Q: How does a nanobody grip a site where greasy leucines and a proline-rich loop lie among charged side chains? The target is the bacterial YcgL domain-containing protein IHBHHGIJ_01484.

Target sequence: MKRICAVYRSSRTEGMYLYVDHQEDLSRVPEDLLKRFGQPQRSMTLVLNAERKLARADVNKVMAEIAEKGFYLQLPPQPESLNPRVVPEADY

Starting nanobody: EVQLVESGGGLVQPGRSLTLSCAASGFPVSNWLVGWYRQAPGKQRELVAAILASVEQYADSVKGRFTISRDNAKNSIYLQMNSLRPEDTALYYCAAVAPDEPEFYWGQGTQVTVSS

Structure prediction before any mutation:
């Protein structure tokens, strides 16, 4: 199964994204969520299928939530600094 | 100053229920992205549940068993955990993310242990 997906970036919260069905667009996203999300900034169009790998999400969950709710909300990534006590290193 | 204080953890038998609470200060829970994360020994911290506006999100492993809620008058968020399993054993953290900034604020965590 394929699904064409539009991806929006939050103007208010860095790292937060909305995935929606390309045809339905934002029509099934709650207005109060959009207020907190800020003006959606179109980021890309993706073709999703069961074999597609996403960096921070399970494609099957994304497709299921779009089908059920009309959107998938991707939350900001948690910081990596919660790993073992390591002195921050500069890139060399 | 933003503070989050978790409570309600403990030792429970499989199949039982437990409610976690998080008292927030320094910000209104109604306006921020708030949620619960957990970290089991030897594993990375993972999202359990979050709430933003009217939208709730759950990890697949807890969907249908756990419910996040908030009480704006008490400035608190809650996690109702039903049908607990041994794999739910972890240190549970309350978390919040400010609008317009990507900074995470964390509580100290409350331990939940599910064992016979």
């Amino acid at each position: 199964m394929k699904r064409i997906c539009a991806v929006y970036r939050s103007s208010r919260t860095e790292g937060m994204y909305l995935y929606v069905d390309h045809q339905e667009d934002l029509s099934r996203v709650p207005e109060d969520l959009l207020k907190r999300f800020g003006q959606p900034q179109r980021s890309m169009t993706l073709v999703l299928n069961a074999e597609r790998k996403l960096a921070r999400a399970d494609v099957n969950k994304v497709m299921a939530e779009i089908a059920e709710k009309g959107f998938y909300l991707q939350l900001p990534p948690q910081p990596e600094s919660l790993n073992p006590r390591v002195v921050p290193e500069a890139d060399y | 100053e933003v503070q989050l204080v978790e409570s309600g953890g403990g030792l429970v038998q499989p199949g039982r229920s437990l409610t976690l609470s998080c008292a927030a200060s320094g910000f209104p829970v109604s306006n921020w992205l708030v949620g619960w994360y957990r970290q089991a020994p030897g594993k990375q911290r993972e999202l359990v549940a979050a709430i933003l506006a009217s939208v709730e999100q759950y990890a697949d492993s807890v969907k249908g068993r756990f419910t996040i809620s908030r009480d704006n008058a008490k400035n608190s968020i809650y996690l109702q955990m039903n049908s607990l399993r041994p794999e739910d054993t972890a240190l549970y953290y309350c978390a919040a993310v400010a609008p317009d900034e990507p900074e995470f604020y964390w509580g100290q965590g409350t331990q939940v242990t599910v064992s016979s």

A: It has to cover nonpolar surface without stranding polar groups away from water or a partner. All structures and binding outcomes here are computed, not measured. Numbering runs sequentially along each chain, with no antibody scheme, and residues are the binder's unless assigned to the target.

Q: The starting design is the baseline until a candidate beats it. In CDR1, N31 only grazes target R36. What does N31T do?

A: Predicted binding is essentially unchanged, so N31 stays. Threonine skims the same arginine, which suggests that neither small polar side chain contributes much here.

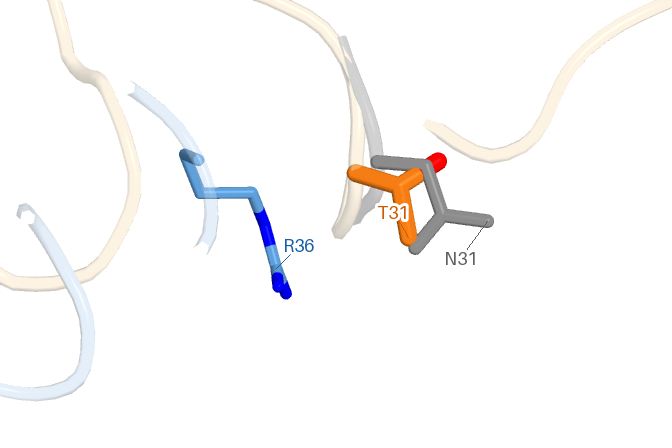
N31T beside target R36, with the old side chain in gray, the new one in orange and the target in blue. Dashes in these pictures mark polar contacts in a single prediction; the discussion ignores those that don't recur across predictions.

Q: The binder's L33, also in CDR1, rests against target L75 and P76. What about L33V?

A: That is a predicted loss. Valine still meets target L75 but no longer P76. Elsewhere, P102 picks up target P76 and Q57 leaves target L75. The shorter side chain probably underfills this nonpolar patch.

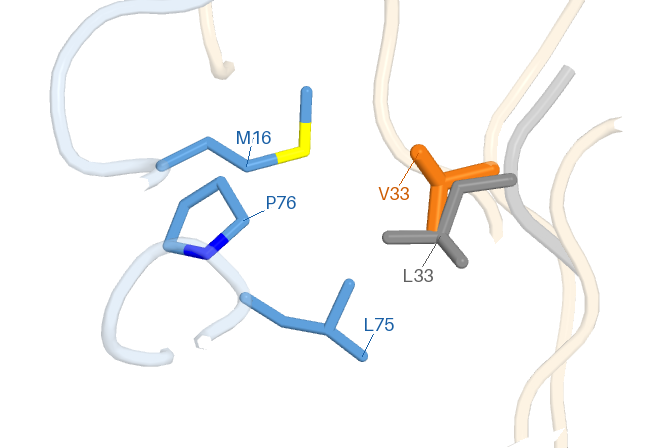
L33V with target M16, L75 and P76.

Q: In CDR3, F104 lies along target P76, P77, Q78 and P79. How does F104Y fare?

A: It is predicted to bind more tightly and becomes the baseline. The ring keeps those contacts and adds a hydrogen bond to the backbone of target P76, though Q57 loses touch with target L75. The hydroxyl likely explains the gain, since proline-rich stretches offer carbonyls but have few donors of their own.

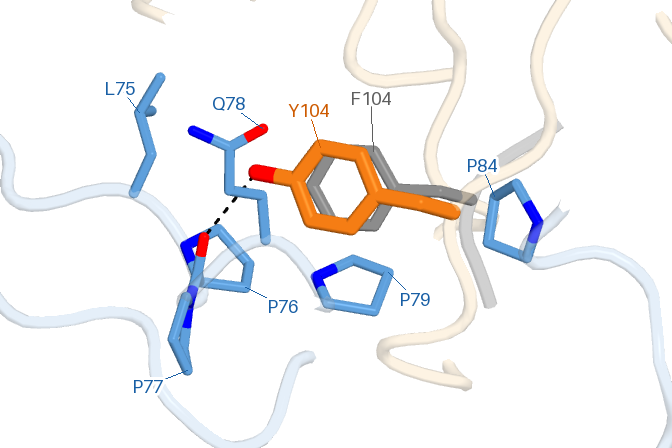
F104Y along target L75 through P79.

Q: With Y104 in place, the backbone of N31 hydrogen-bonds to target R36. What does N31T do in this setting?

A: The calculation again has no real preference, and N31 remains. T31 only brushes the arginine, so that backbone bond seems to count for little.

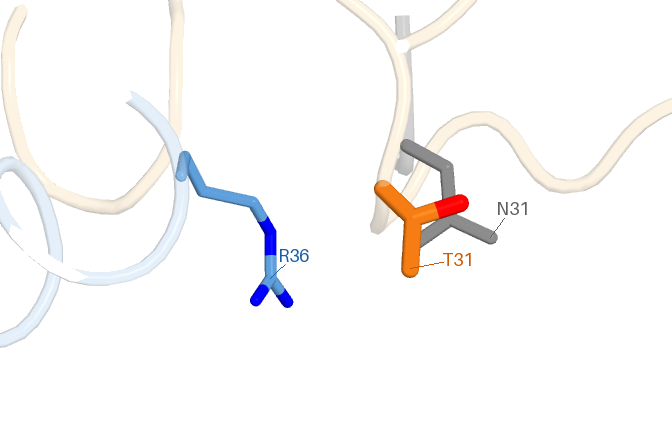
N31T near target R36.

Q: L52 in CDR2 nestles against target M16, L33 and R36. What happens with L52E?

A: The candidate is far less likely to bind, by the model. No reliable bound arrangement emerges, so there are no new contacts to describe. Putting a carboxylate against methionine and leucine probably costs more in lost hydration than the nearby arginine can repay.

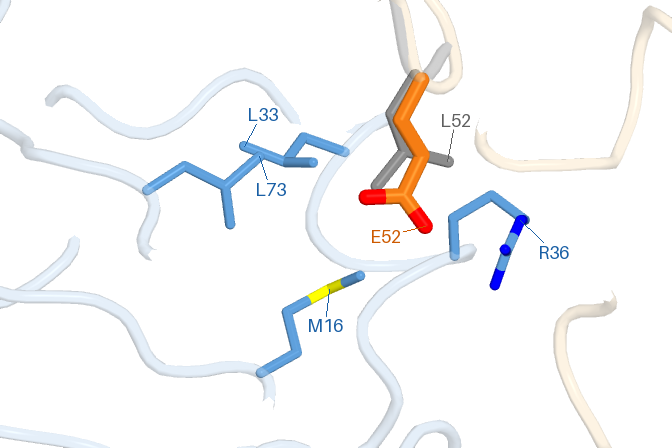
L52E laid onto the earlier design's pose, with target M16, L33, R36 and L73.

Q: E103 in CDR3 has no lasting contact with the target. And if it loses its charge through E103Q?

A: Predicted binding holds level, and the mutation is not kept. Glutamine finds no steady partner either, while R45 gains contact with target Q78 and P99 loses it with target R36. The charge appears to matter little to the interface.

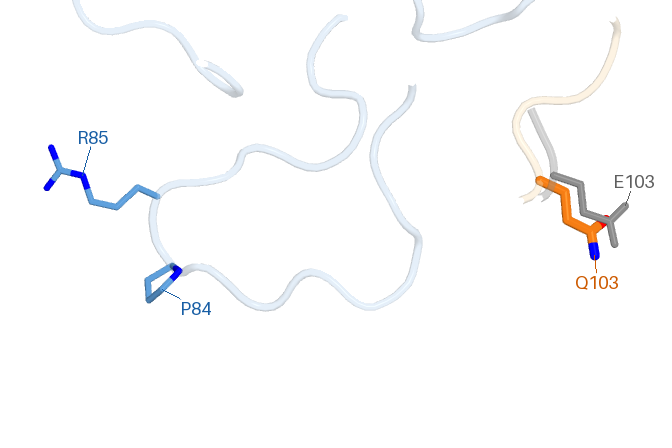
E103Q with target P84 and R85.

Q: V97, in the same loop, lightly brushes target T13, R36 and P76. What comes of V97Q?

A: A large predicted loss, with no dependable placement of the nanobody. Valine's faint contacts don't explain so big an effect. It may occupy a space too tight for a longer, polar side chain, or help to shape CDR3.

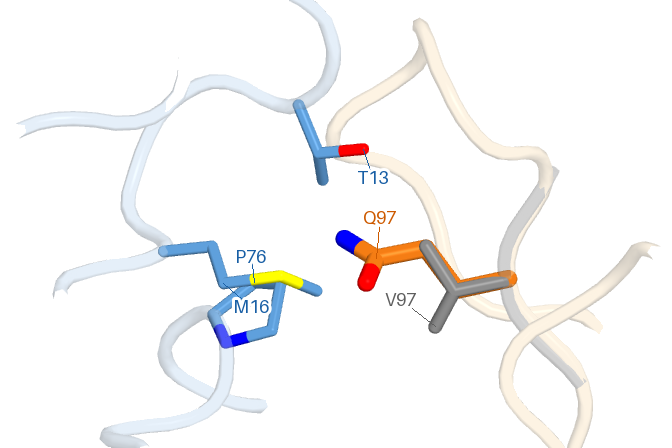
V97Q superimposed on the earlier design's pose, with target T13, M16 and P76.

Q: Y104 covers target P76 through P79 and bonds to the backbone of that first proline. How does Y104I compare?

A: It is strongly disfavored by the calculation, which cannot settle on a complex. Isoleucine is hydrophobic, but its branched shape presumably cannot replace a flat ring against prolines, and it has no hydroxyl to offer.

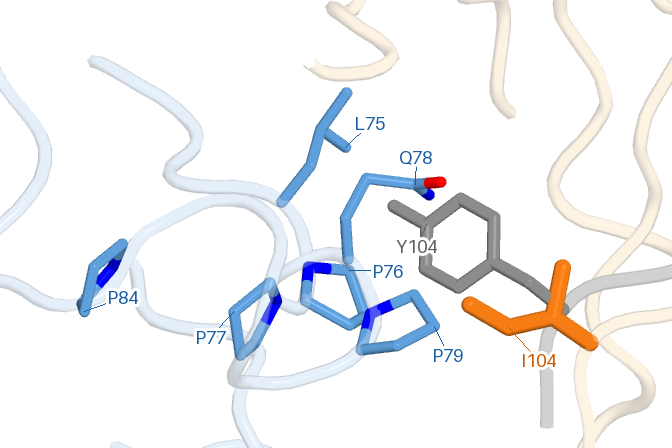
Y104I beside target L75 through P79.

Q: Back at the binder's L33, which leans on target L75 and P76, what does L33N give?

A: This candidate is predicted to bind far more weakly, and its position on the target is uncertain. Asparagine branches like leucine but is polar. Taken with valine, it suggests that the patch needs both reach and nonpolar character.

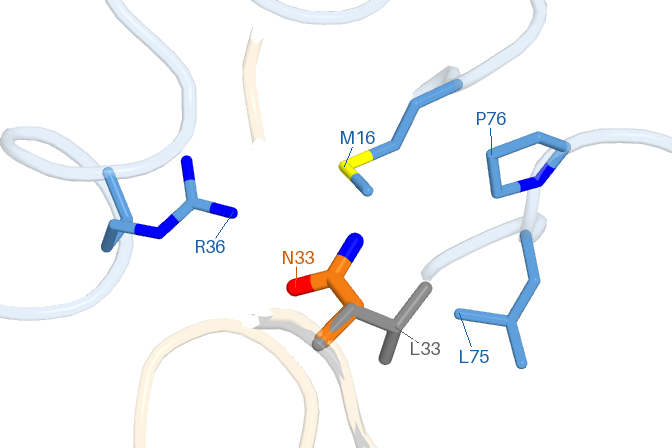
L33N laid onto the earlier design's pose, with target M16, R36, L75 and P76.

Q: P102 in CDR3 sits against target E14. What is the verdict on P102L?

A: It is less likely to bind, by the model. Leucine contacts target P76 and P77 instead, and W106 reaches target L82, but P99 parts from target R36. Proline restricts the backbone, so it may hold CDR3 in a shape worth more than the added contacts.

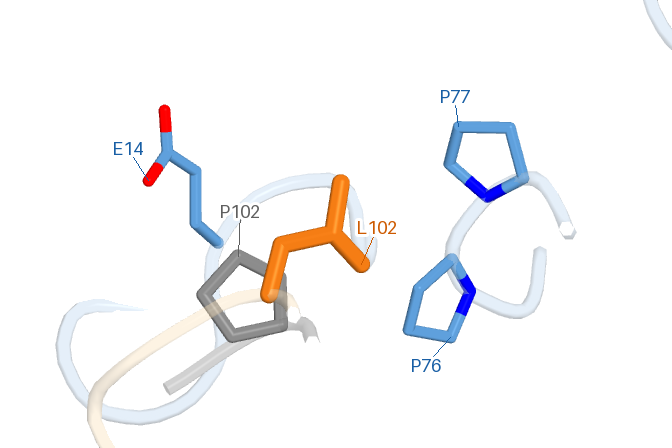
P102L with target E14, P76 and P77.

Q: V97 still just skims target T13, R36 and P76. What about V97R?

A: The calculation disfavors it heavily. Arginine hydrogen-bonds to the backbone of target E14 and presses on target P76, while S30 gains a bond to target R36 and Q57 meets target L75. However, L47, P99 and P102 lose their hold on target L75, R36 and E14, respectively. As with glutamine, a longer polar side chain seems to upset the surrounding fit.

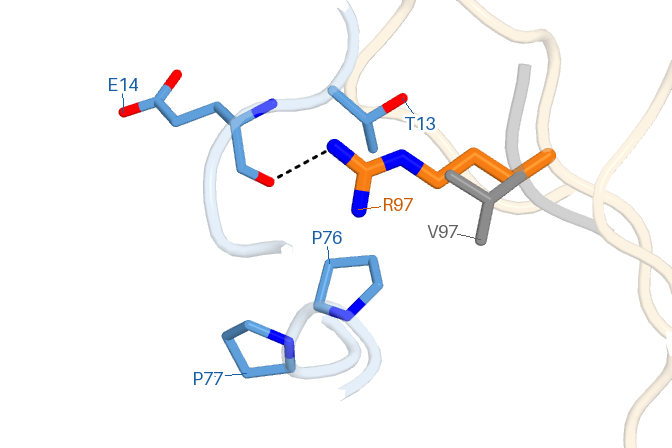
V97R among target T13, E14, P76 and P77.

Q: P99 in CDR3 touches target R36, and its backbone hydrogen-bonds to target T13. How does P99L do?

A: It brings a predicted gain and joins F104Y in the baseline. Leucine keeps both interactions and also lies against target R12. P102 now meets target T13, the S30 backbone bonds to target R36, and N31 bonds to that arginine by its side chain instead of its backbone. Arginines have hydrocarbon stems beneath their charged tips, and leucine plausibly has the reach to cover both.

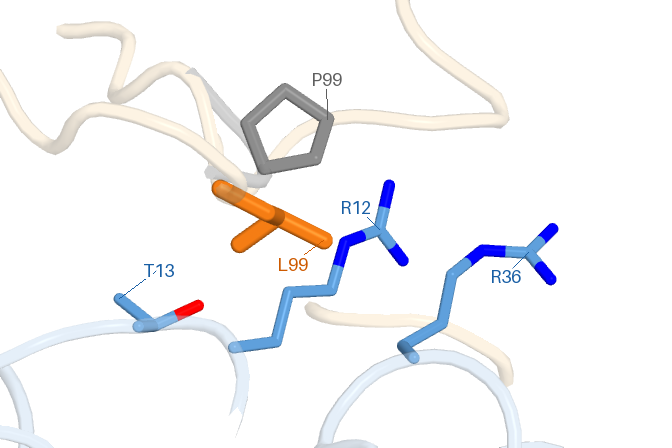
P99L with target R12, T13 and R36.

Q: In this baseline, Y104 retains its hydrogen bond and its place along target P76 through P79. What does Y104K do?

A: Binding is predicted to be much weaker, and no trustworthy complex results. Lysine can donate hydrogen bonds, but it is flexible and charged. Like isoleucine, it lacks the aromatic face that this stretch apparently prefers.

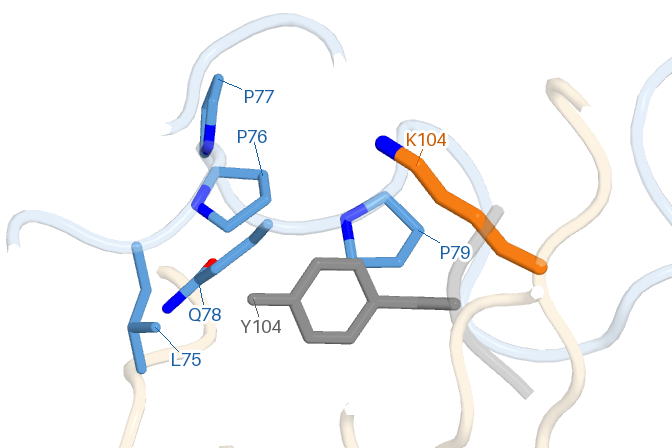
Y104K alongside target L75 through P79.

Q: V55 in CDR2 contacts target P30, L33 and F71. How does V55Y turn out?

A: It is about as likely to bind, by the model, so valine stays. Tyrosine keeps target L33 and F71 and trades target P30 for L73. Q57 and W106 add contacts with target L75 and Q78, respectively. The patch seems to accept either side chain without rewarding bulk.

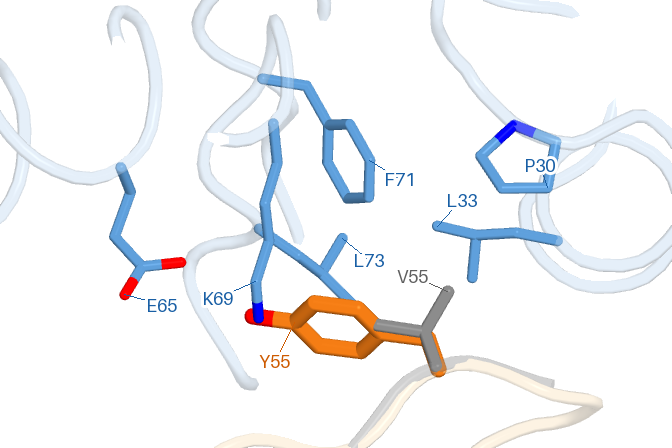
V55Y with target P30, L33, F71 and L73.

Q: Nearby, A53 sits against target D32. What follows from A53E?

A: The mutation is disfavored by the calculation. Glutamate forms a salt bridge with target R36 but also lies against the negative target D32. N31 gains packing against that arginine, while S30 loses its bond to it. Repulsion between the acids probably outweighs the new bridge.

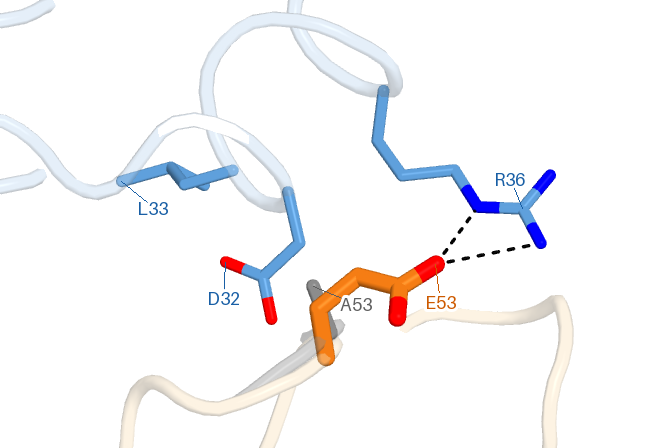
A53E beside target D32, L33 and R36.

Q: D100 in CDR3 rests on target R12 and forms a salt bridge with it. And D100E?

A: There is no clear predicted gain or loss, and D100 is retained. Glutamate makes the same interactions, probably because the flexible arginine accommodates either length of acid.

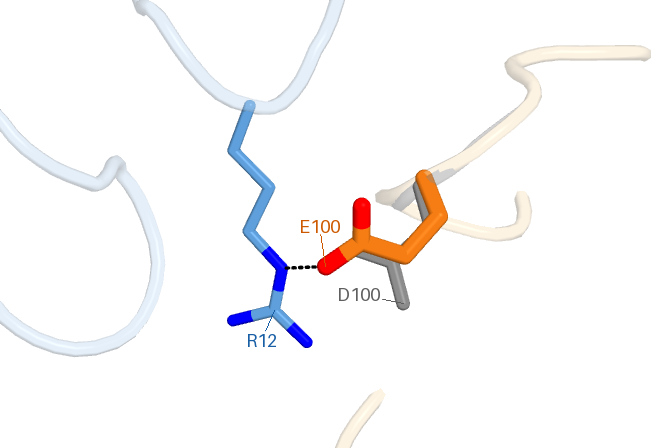
D100E with target R12.

Q: With L99 present, P102 touches target T13 and E14. What does P102L do here?

A: This time the predicted loss is large. Leucine contacts target E14 and P76, while Y104 loses its packing against that proline. L47 leaves target L75 as Q57 meets it, and L99 trades packing against target R36 for T13. The new leucine may both reshape the loop and compete with the tyrosine.

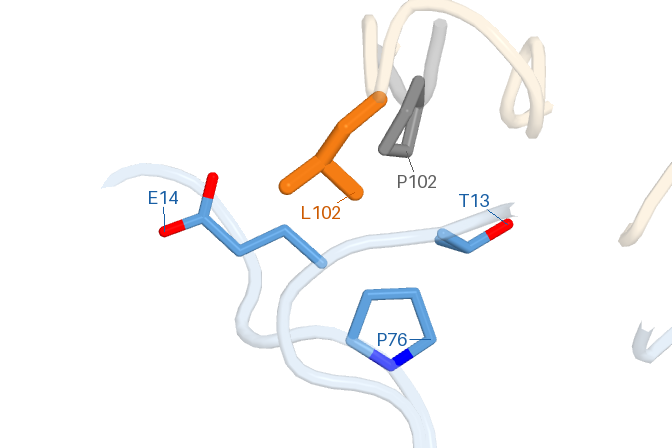
P102L among target T13, E14 and P76.

Q: E56 in CDR2 makes only glancing contact with target K69. What about E56D?

A: The calculation rates the two about equally, so the baseline stands. The backbone of D56 hydrogen-bonds to target K69, and W106 touches target Q78, but these additions apparently carry little weight.

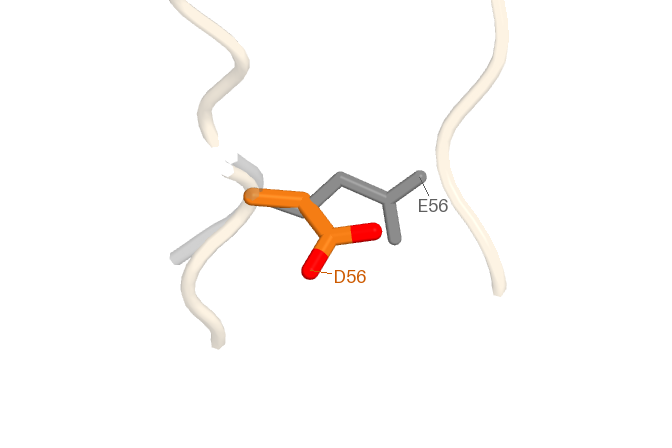
E56D, with no target residue close enough to be drawn.

Q: Which design comes out best overall?

A: The one carrying F104Y and P99L. It is predicted to bind much more tightly than the start, and its interface is modelled with confidence.

Final sequence: EVQLVESGGGLVQPGRSLTLSCAASGFPVSNWLVGWYRQAPGKQRELVAAILASVEQYADSVKGRFTISRDNAKNSIYLQMNSLRPEDTALYYCAAVALDEPEYYWGQGTQVTVSS

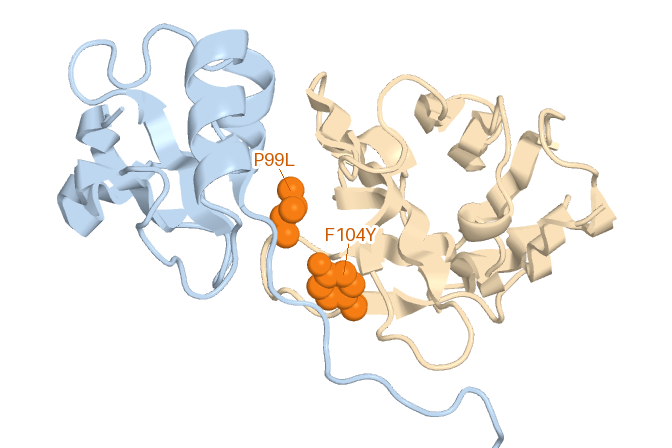
The whole final complex, with the target in pale blue, the binder in pale orange and its L99 and Y104 side chains as orange spheres.

Q: So what does this target want from a binder?

A: The predictions favor an aromatic ring at binder position 104 along target P76 through P79, preferably tyrosine for its hydrogen bond to the backbone. They favor leucine at 33 against target L75 and P76, at 52 against target M16, L33 and R36, and at 99 against target R12 and R36. In CDR3 they also prefer a compact valine at 97 and proline at 102, probably for fit and loop shape.

Around that core, either acid at 100 pairs with target R12. The modelled interface also links S54 to target D32, D60 to target K61 and K63 to target E65, though no candidate tests those pairs. Positions 31, 55, 56 and 103 tolerate the mutations tried, with no predicted benefit.

The predictions argue against polar or charged replacements at 33 and 52, a shorter side chain at 33, long polar ones at 97, leucine at 102, loss of the ring at 104, and an acid at 53 beside target D32. They favor added contacts that leave the core packing intact.